# Designing a minibinder for EF_2462, round by round

How can a small helical protein grip a surface that mixes oily side chains, acidic groups and exposed backbone? That is the problem at this site on the UPF0223 protein EF_2462 from Enterococcus faecalis, where an N-terminal loop lies beside helices. Covering nonpolar surface generally helps binding, but polar groups that lose their water need new partners.

The target sequence: MKDYQYPLDLDWTTEEMVIVTNMWTAVEQANETGLPVDKFLTTYQQFKTVVKSIGEEKRLGREFENASGYSLYRTLQQAKKQGSGKLKLGDD

The starting binder, 88 residues long: PKKELLDQVEKVKEAVKIIAEVIKKYGLSEKEIQNLIRILEELVNMLLSREDTAKAKQAAKIITYFAGLGTEEAIRPFLRILLFFLNQ

Modelled complex:
């Protein structure tokens, strides 16, 4: 298993950290085993209550992609395009 | 010693025991298990010494939350959170 940290902010409350942690975990699941599109999109909506600006979201997404290889942006685009069912990227 | 603080330390120990049993299924090395033990010792020391007590309490709550899910899916966020706090 590849060791990397999630991009998190010590200034967040406990609840905010859990919410953002769930976002990164959902991105991993979408790129590995898959998860329901509805669950991914609900997780993203909660993530946006903590990470409100698009600029901050892009910065955190780049940090996560640099560490994990997984793109929040591309995963989100696929979820929105697909709309329902199981979200699973990257079966080569 | 403050009873509330000791209760938090005990919850963290239980959470790690639960996760360690699940982690054995995935073949973690002795070194990886020792890293988990070291991280726990650091968290306990932070809670007892009150060095950055708010951060130590936050770490304990988040770690306990994910370990308490008790599922295979909780192992990764648990490990990622441990790595985050270890590297602070």
């Amino acid at each position: 298993m590849k060791d990397y940290q999630y991009p998190l902010d010590l200034d967040w409350t406990t609840e905010e950290m859990v919410i953002v942690t769930n976002m990164w975990t959902a991105v991993e699941q979408a790129n590995e085993t898959g998860l329901p599109v509805d669950k991914f999109l609900t997780t993203y909506q909660q993530f946006k209550t903590v990470v409100k600006s698009i600029g901050e979201e892009k910065r955190l997404g780049r940090e996560f992609e640099n560490a994990s290889g997984y793109s929040l942006y591309r995963t989100l685009q696929q979820a929105k395009k697909q709309g329902s069912g199981k979200l699973k990227l990257g079966d080569d | 010693p403050k009873k509330e603080l000791l209760d938090q330390v005990e919850k963290v120990k239980e959470a790690v025991k639960i996760i360690a049993e699940v982690i054995k299924k995935y073949g973690l090395s002795e070194k990886e298990i020792q890293n988990l033990i070291r991280i726990l010792e650091e968290l306990v020391n932070m809670l007892l010494s009150r060095e950055d007590t708010a951060k130590a309490k936050q770490a304990a709550k988040i770690i306990t939350y994910f370990a308490g899910l008790g599922t295979e899916e909780a192992i990764r966020p648990f490990l990622r959170i441990l790595l985050f706090f270890l590297n602070q």

Every structure and binding effect here comes from computation, with no experimental measurement. Initially, binder helix 3 lies against target T14, M17 and V18, while helix 4 follows the target's N-terminal loop and reaches its E28 and E32. Each round makes replacements in the incumbent, the best binder so far.

## Round 1

What happens with Q to H at position 58, F to H at 66 and F to T at 84? Binder Q58 touches target M17 and hydrogen-bonds to the W12 backbone, F66 covers target V18 and T21, and F84 rests on target L8 and L10.

The variant is a far poorer predicted binder, so the starting design stays. The new side chains cannot be placed reliably against the target. Making two oily contacts polar is a plausible cause, though no replacement can be singled out.

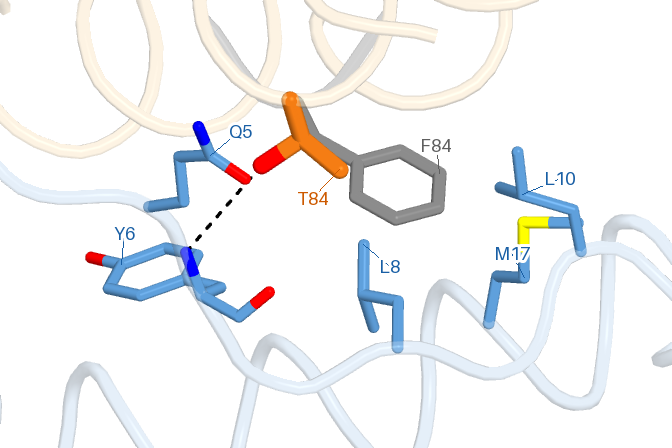
F to T at position 84, with the old side chain gray, the new one orange, and target Q5, Y6, L8, L10 and M17 blue. In every panel, a dashed line is a polar contact in that particular model; the discussion ignores those that don't recur across predictions.

## Round 2

How does the binder fare with D to E at position 7, L to Y at 28 and K to E at 61? The first two have no lasting target contact, and K61, in helix 3, only grazes target T14.

The set is predicted to be highly advantageous and becomes the incumbent. E61 hydrogen-bonds to target T14, whose hydroxyl may prefer a carboxylate partner. Elsewhere, binder N35 and R38 engage target D3, and Q58 bonds to the target's L10 backbone. The three replacements share the credit.

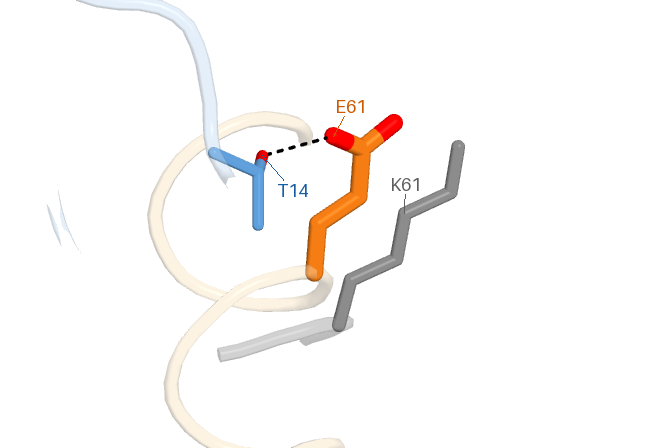
K to E at position 61, beside target T14.

## Round 3

What follows from V to L at position 22, N to K at 35 and P to R at 77? Binder V22 has no stable target partner, N35 hydrogen-bonds to target D3, and P77 skims target Y6, T21 and T25.

The result is a much poorer predicted binder and is dropped. Yet K35 pairs with target D3, and R77 fits against the proline's neighbours while hydrogen-bonding to target N22 and T25. The price may be two lost salt bridges, from binder R38 to target D3 and from binder R76 to target E28.

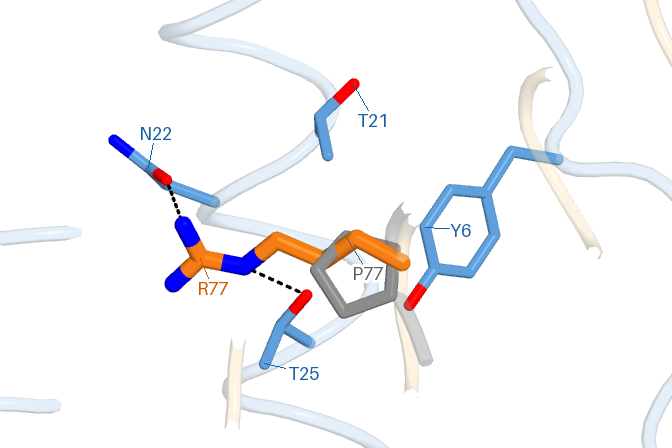
P to R at position 77, with target Y6, T21, N22 and T25.

## Round 4

What do V to I at position 12, K to L at 55 and L to H at 79 do? In the incumbent, neither V12 nor K55 consistently meets the target, while L79 leans on target M1.

They give a better predicted binder, and all are carried forward. L55, in helix 3, settles against target L10, and H79, in helix 4, meets target D3. Matching leucine with leucine, and a polar ring with an acid, may account for the gain.

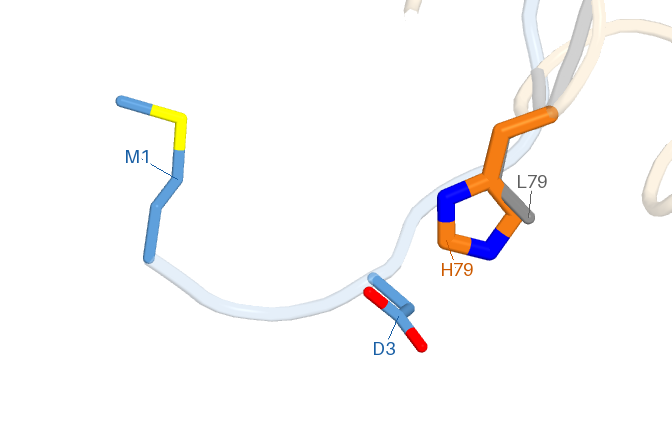
L to H at position 79, with target M1 and D3.

## Round 5

How does helix 4 take H to Y at position 79, I to T at 81 and L to I at 83? H79 touches target D3, I81 meets target T21, and L83 lies along target D3, Y4 and Q5.

The combination is predicted to be damaging, and the incumbent stands. Y79 turns to target M1, while T81 and I83 keep the old partners. Contacts lapse elsewhere, including binder F85 with target M17, so altered side-chain shapes may loosen the fit.

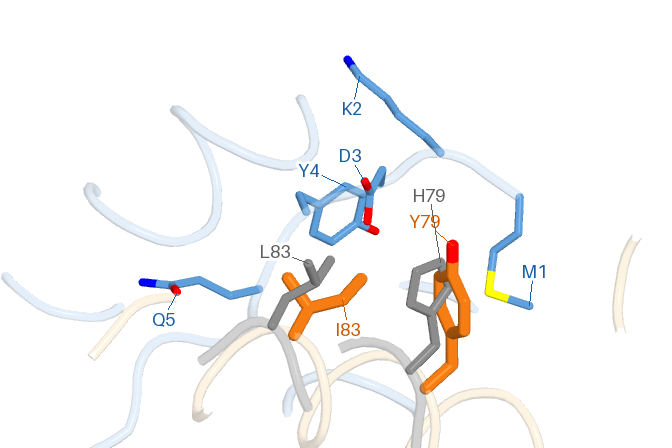
L to I at position 83 and H to Y at 79, along target M1 through Q5.

## Round 6

What about R to T at position 80, L to T at 83 and F to L at 84? R80 lies against target Y4 and Y6, bonds backbone to backbone with the latter, and forms a salt bridge with target E28. L83 spans target D3 to Q5, and F84 covers target L8 and L10.

These replacements are predicted to be severely damaging and are discarded. T80 touches target Q5 and Y6 without the salt bridge, and T83 retains only Q5. L84 gains a backbone hydrogen bond with target Q5 and keeps L8, but misses L10. The smaller side chains probably lack reach.

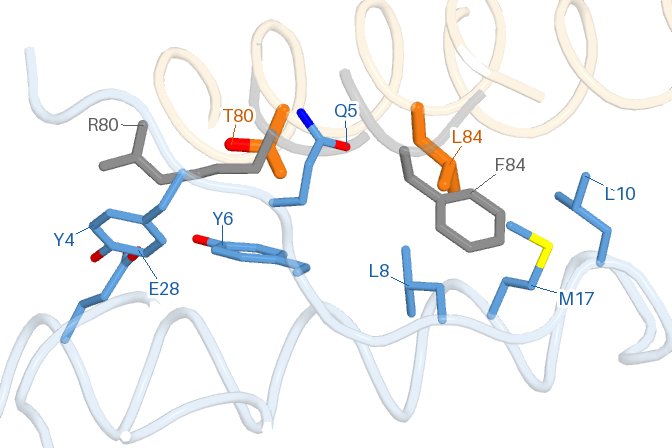
R to T at position 80 and F to L at 84, with target Y4, Q5, Y6, L8, L10 and E28.

## Round 7

Where do F to Y at position 66, R to F at 80 and F to M at 84 lead? F66 covers target V18 and T21, R80 links target Y4, Y6 and E28, and F84 sits on target L8 and L10.

They lead to a far poorer predicted binder, which is set aside. Y66 adds a hydrogen bond to target N22, F80 lies along the target loop, and M84 keeps both leucines. However, phenylalanine cannot pair with target E28, which suggests that bulk is no substitute for arginine's charge.

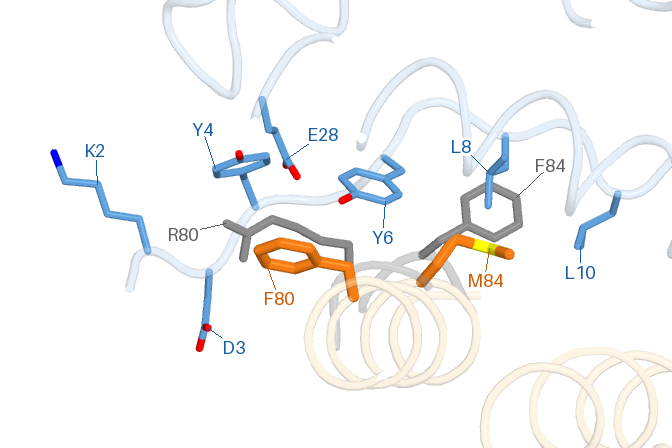
R to F at position 80 and F to M at 84, with target Y4, Y6, L8, L10 and E28.

## Round 8

What comes of R to K at position 38, G to K at 68 and L to K at 69? None of these residues, in helices 2 and 3, holds a persistent target contact in the incumbent.

The lysines are predicted to be tolerated, with no real change, so the incumbent remains. None engages the target, which probably explains the indifference, although binder H79 slips off target D3.

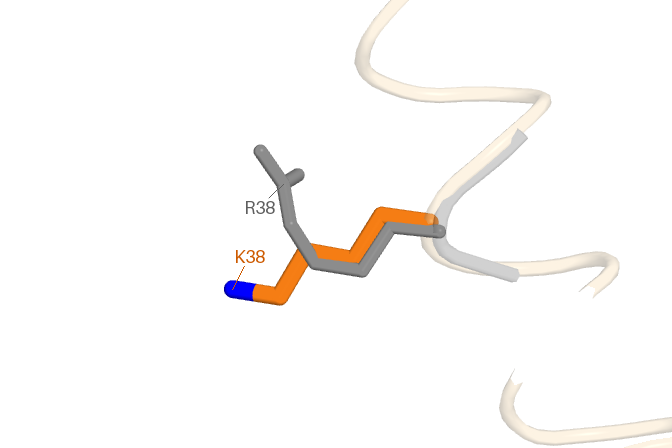
R to K at position 38, with no target residue near enough to draw.

## Round 9

How do N to R at position 35, L to F at 36 and H to Y at 79 compare? N35 and H79 both contact target D3, while L36 has no regular target partner.

The variant is about as good a predicted binder and is not adopted. All three new residues touch target M1, and target D3 receives a salt bridge from R35 and a hydrogen bond from Y79. Losses elsewhere may offset these gains, or a potentially mobile chain end may offer little reward.

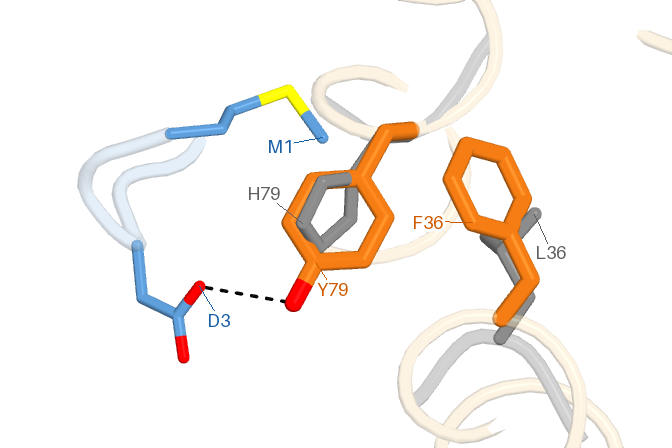
H to Y at position 79 and L to F at 36, with target M1 and D3.

## Round 10

What is the effect of S to E at position 49 and I to V at 81? S49, in helix 2, makes no sustained target contact, and I81 rests on target T21.

The pair is predicted to be tolerated but neutral, leaving the incumbent in place. E49 stays unengaged, while V81 touches target L8 and T21. Valine, also branched and nonpolar, seems able to do isoleucine's job.

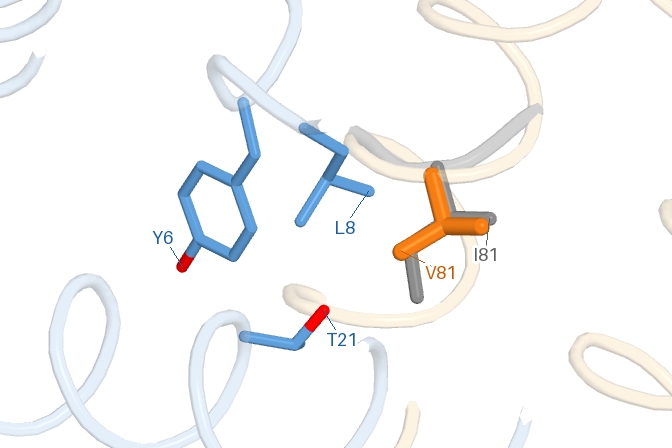
I to V at position 81, with target Y6, L8 and T21.

## Round 11

What should we expect from E to Q at position 61, R to P at 76 and P to H at 77? E61 hydrogen-bonds to target T14, R76 forms salt bridges with target E28 and E32, and P77 brushes target Y6, T21 and T25.

A much poorer predicted binder results, and nothing is kept. Q61 preserves the bond to target T14, and H77 hydrogen-bonds to target E28, but P76 merely grazes target M1. Losing arginine's salt bridges is a likely cause, and moving the proline may also disturb helix 4.

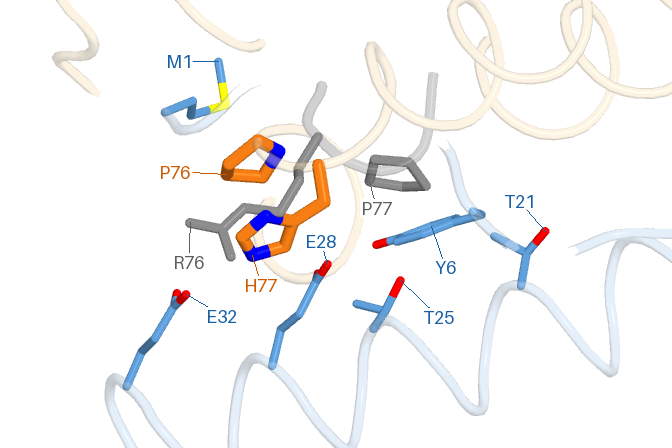
P to H at position 77 and R to P at 76, with target M1, Y6, T21, T25, E28 and E32.

## Round 12

How does the interface respond to I to T at position 81 and F to T at 84? I81 contacts target T21, and F84 spans target L8 and L10.

Together they are predicted to be very damaging, so the incumbent holds. T81 hardly reaches target T21. T84 keeps target L8 and bonds to the target's Y6 backbone, but loses L10. The new hydrogen bond apparently cannot repay the lost nonpolar packing.

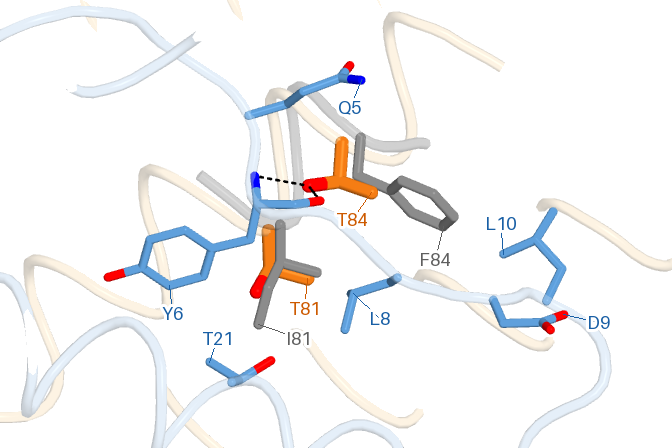
F to T at position 84 and I to T at 81, with target Y6, L8, L10 and T21.

## Round 13

What if I to L at position 63 accompanies H to Y at 79? I63, in helix 3, has no settled target contact, and H79 lies against target D3.

This is neither a better nor a poorer predicted binder, and the incumbent continues. L63 finds no target partner, while Y79 hydrogen-bonds to target D3. Binder N35 and L83 lose hold of that aspartate, so the contacts may simply trade off.

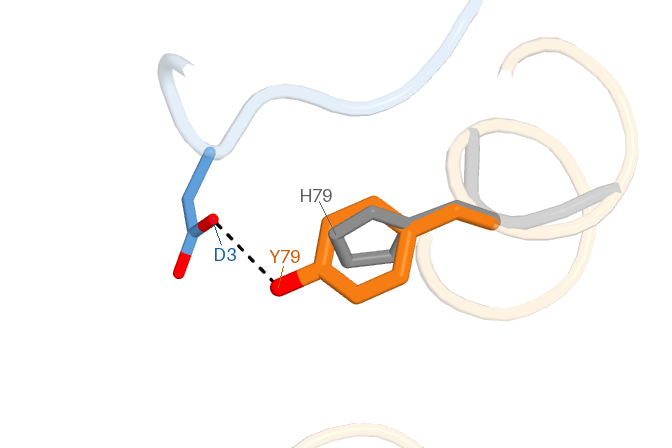
H to Y at position 79, beside target D3.

## Round 14

What results from R to D at position 76, R to V at 80 and F to M at 85? Both arginines pair with target E28, R76 also with target E32, and R80 lies on target Y4 and Y6. F85 touches target M17.

The trio is predicted to be heavily damaging and is rejected. No dependable arrangement of the complex emerges, so the new contacts are unknown. Removing both positive charges and adding an acid plausibly turns attraction to the target's glutamates into repulsion.

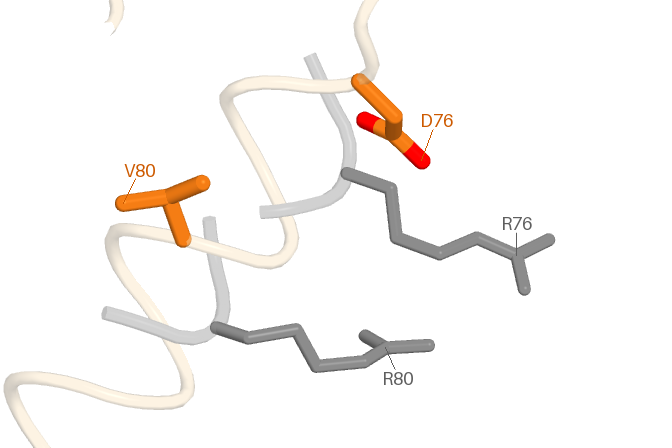
R to V at position 80 and R to D at 76, with the old binder overlaid on the new pose and no target residue near enough to draw.

## Round 15

How do I to M at position 23 and L to G at 40 play out? Neither residue, in helices 1 and 2 respectively, stays in contact with the target.

The variant is a slightly better predicted binder and takes over as incumbent. M23 just brushes target M1, and G40 has no target partner. Binder I75 now meets target M1, while R80 gains a hydrogen bond to target Y4 and loses its backbone bond to Y6. These shifts do not clearly explain the small gain.

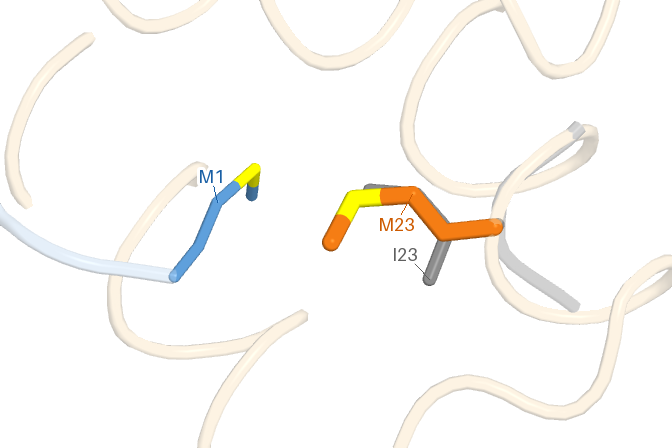
I to M at position 23, near target M1.

## Round 16

What happens in helix 2 with E to L at position 32 and I to Y at 39? The binder's E32 hydrogen-bonds to the backbone of target M1, and I39 scarcely reaches target D3.

The replacements are predicted to be tolerated without benefit, and the incumbent is retained. Y39 rests on target D3 and hydrogen-bonds to it, but L32 gives up the backbone bond and binder N35 releases target D3. Gains and losses appear to cancel.

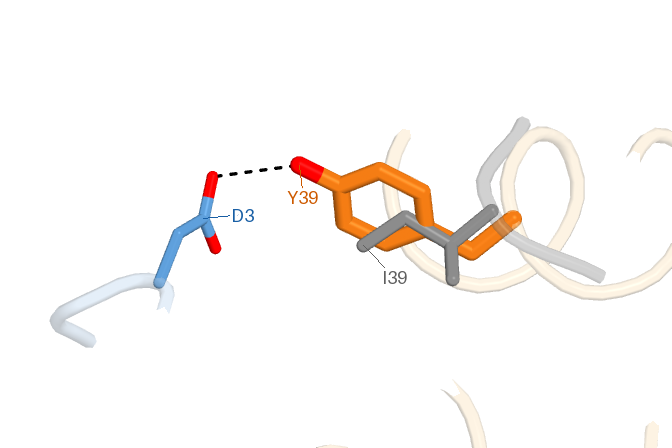
I to Y at position 39, beside target D3.

## What this target wants

The best design overall comes from round 15 and is a far better predicted binder than the start, with a confidently modelled interface. It carries E7, Y28 and E61 from round 2, I12, L55 and H79 from round 4, and M23 and G40 from round 15.

Its sequence: PKKELLEQVEKIKEAVKIIAEVMKKYGYSEKEIQNLIRIGEELVNMLLSREDTALAKQAAEIITYFAGLGTEEAIRPFHRILLFFLNQ

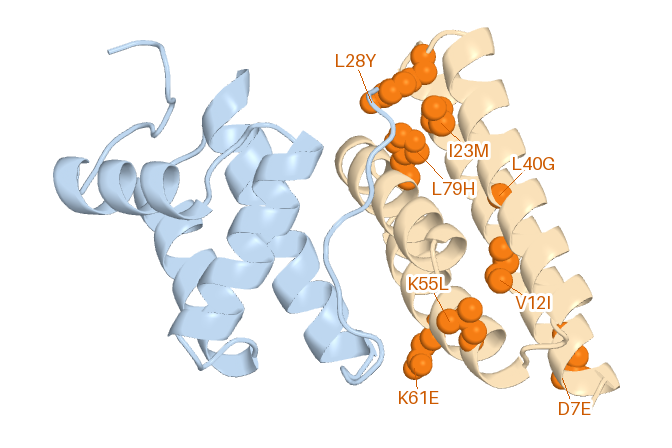
The whole final complex, with the target pale blue, the binder pale orange, and side chains that differ from the start as orange spheres.

The predictions favor arginines at binder positions 76 and 80, facing target E28 and E32, with R80 also lying against target Y4 and Y6. They also favor broad nonpolar cover of target L8, L10, M17, V18 and T21, supplied by binder L55, I62, Y65, F66, F84, F85 and isoleucine or valine at 81. Around this, the favored design lays L83 along the target loop and offers polar partners: E61 for target T14, and N35, R38 and histidine (or tyrosine) at 79 for target D3.

Because the replacements come in groups, these individual preferences are inferences. Still, the predictions argue against removing either arginine, shrinking F84 or putting threonine at 81. Extra contacts with target M1 and D3 bring no dependable predicted gain, and new hydrogen bonds from position 77 do not appear to make up for lost salt bridges.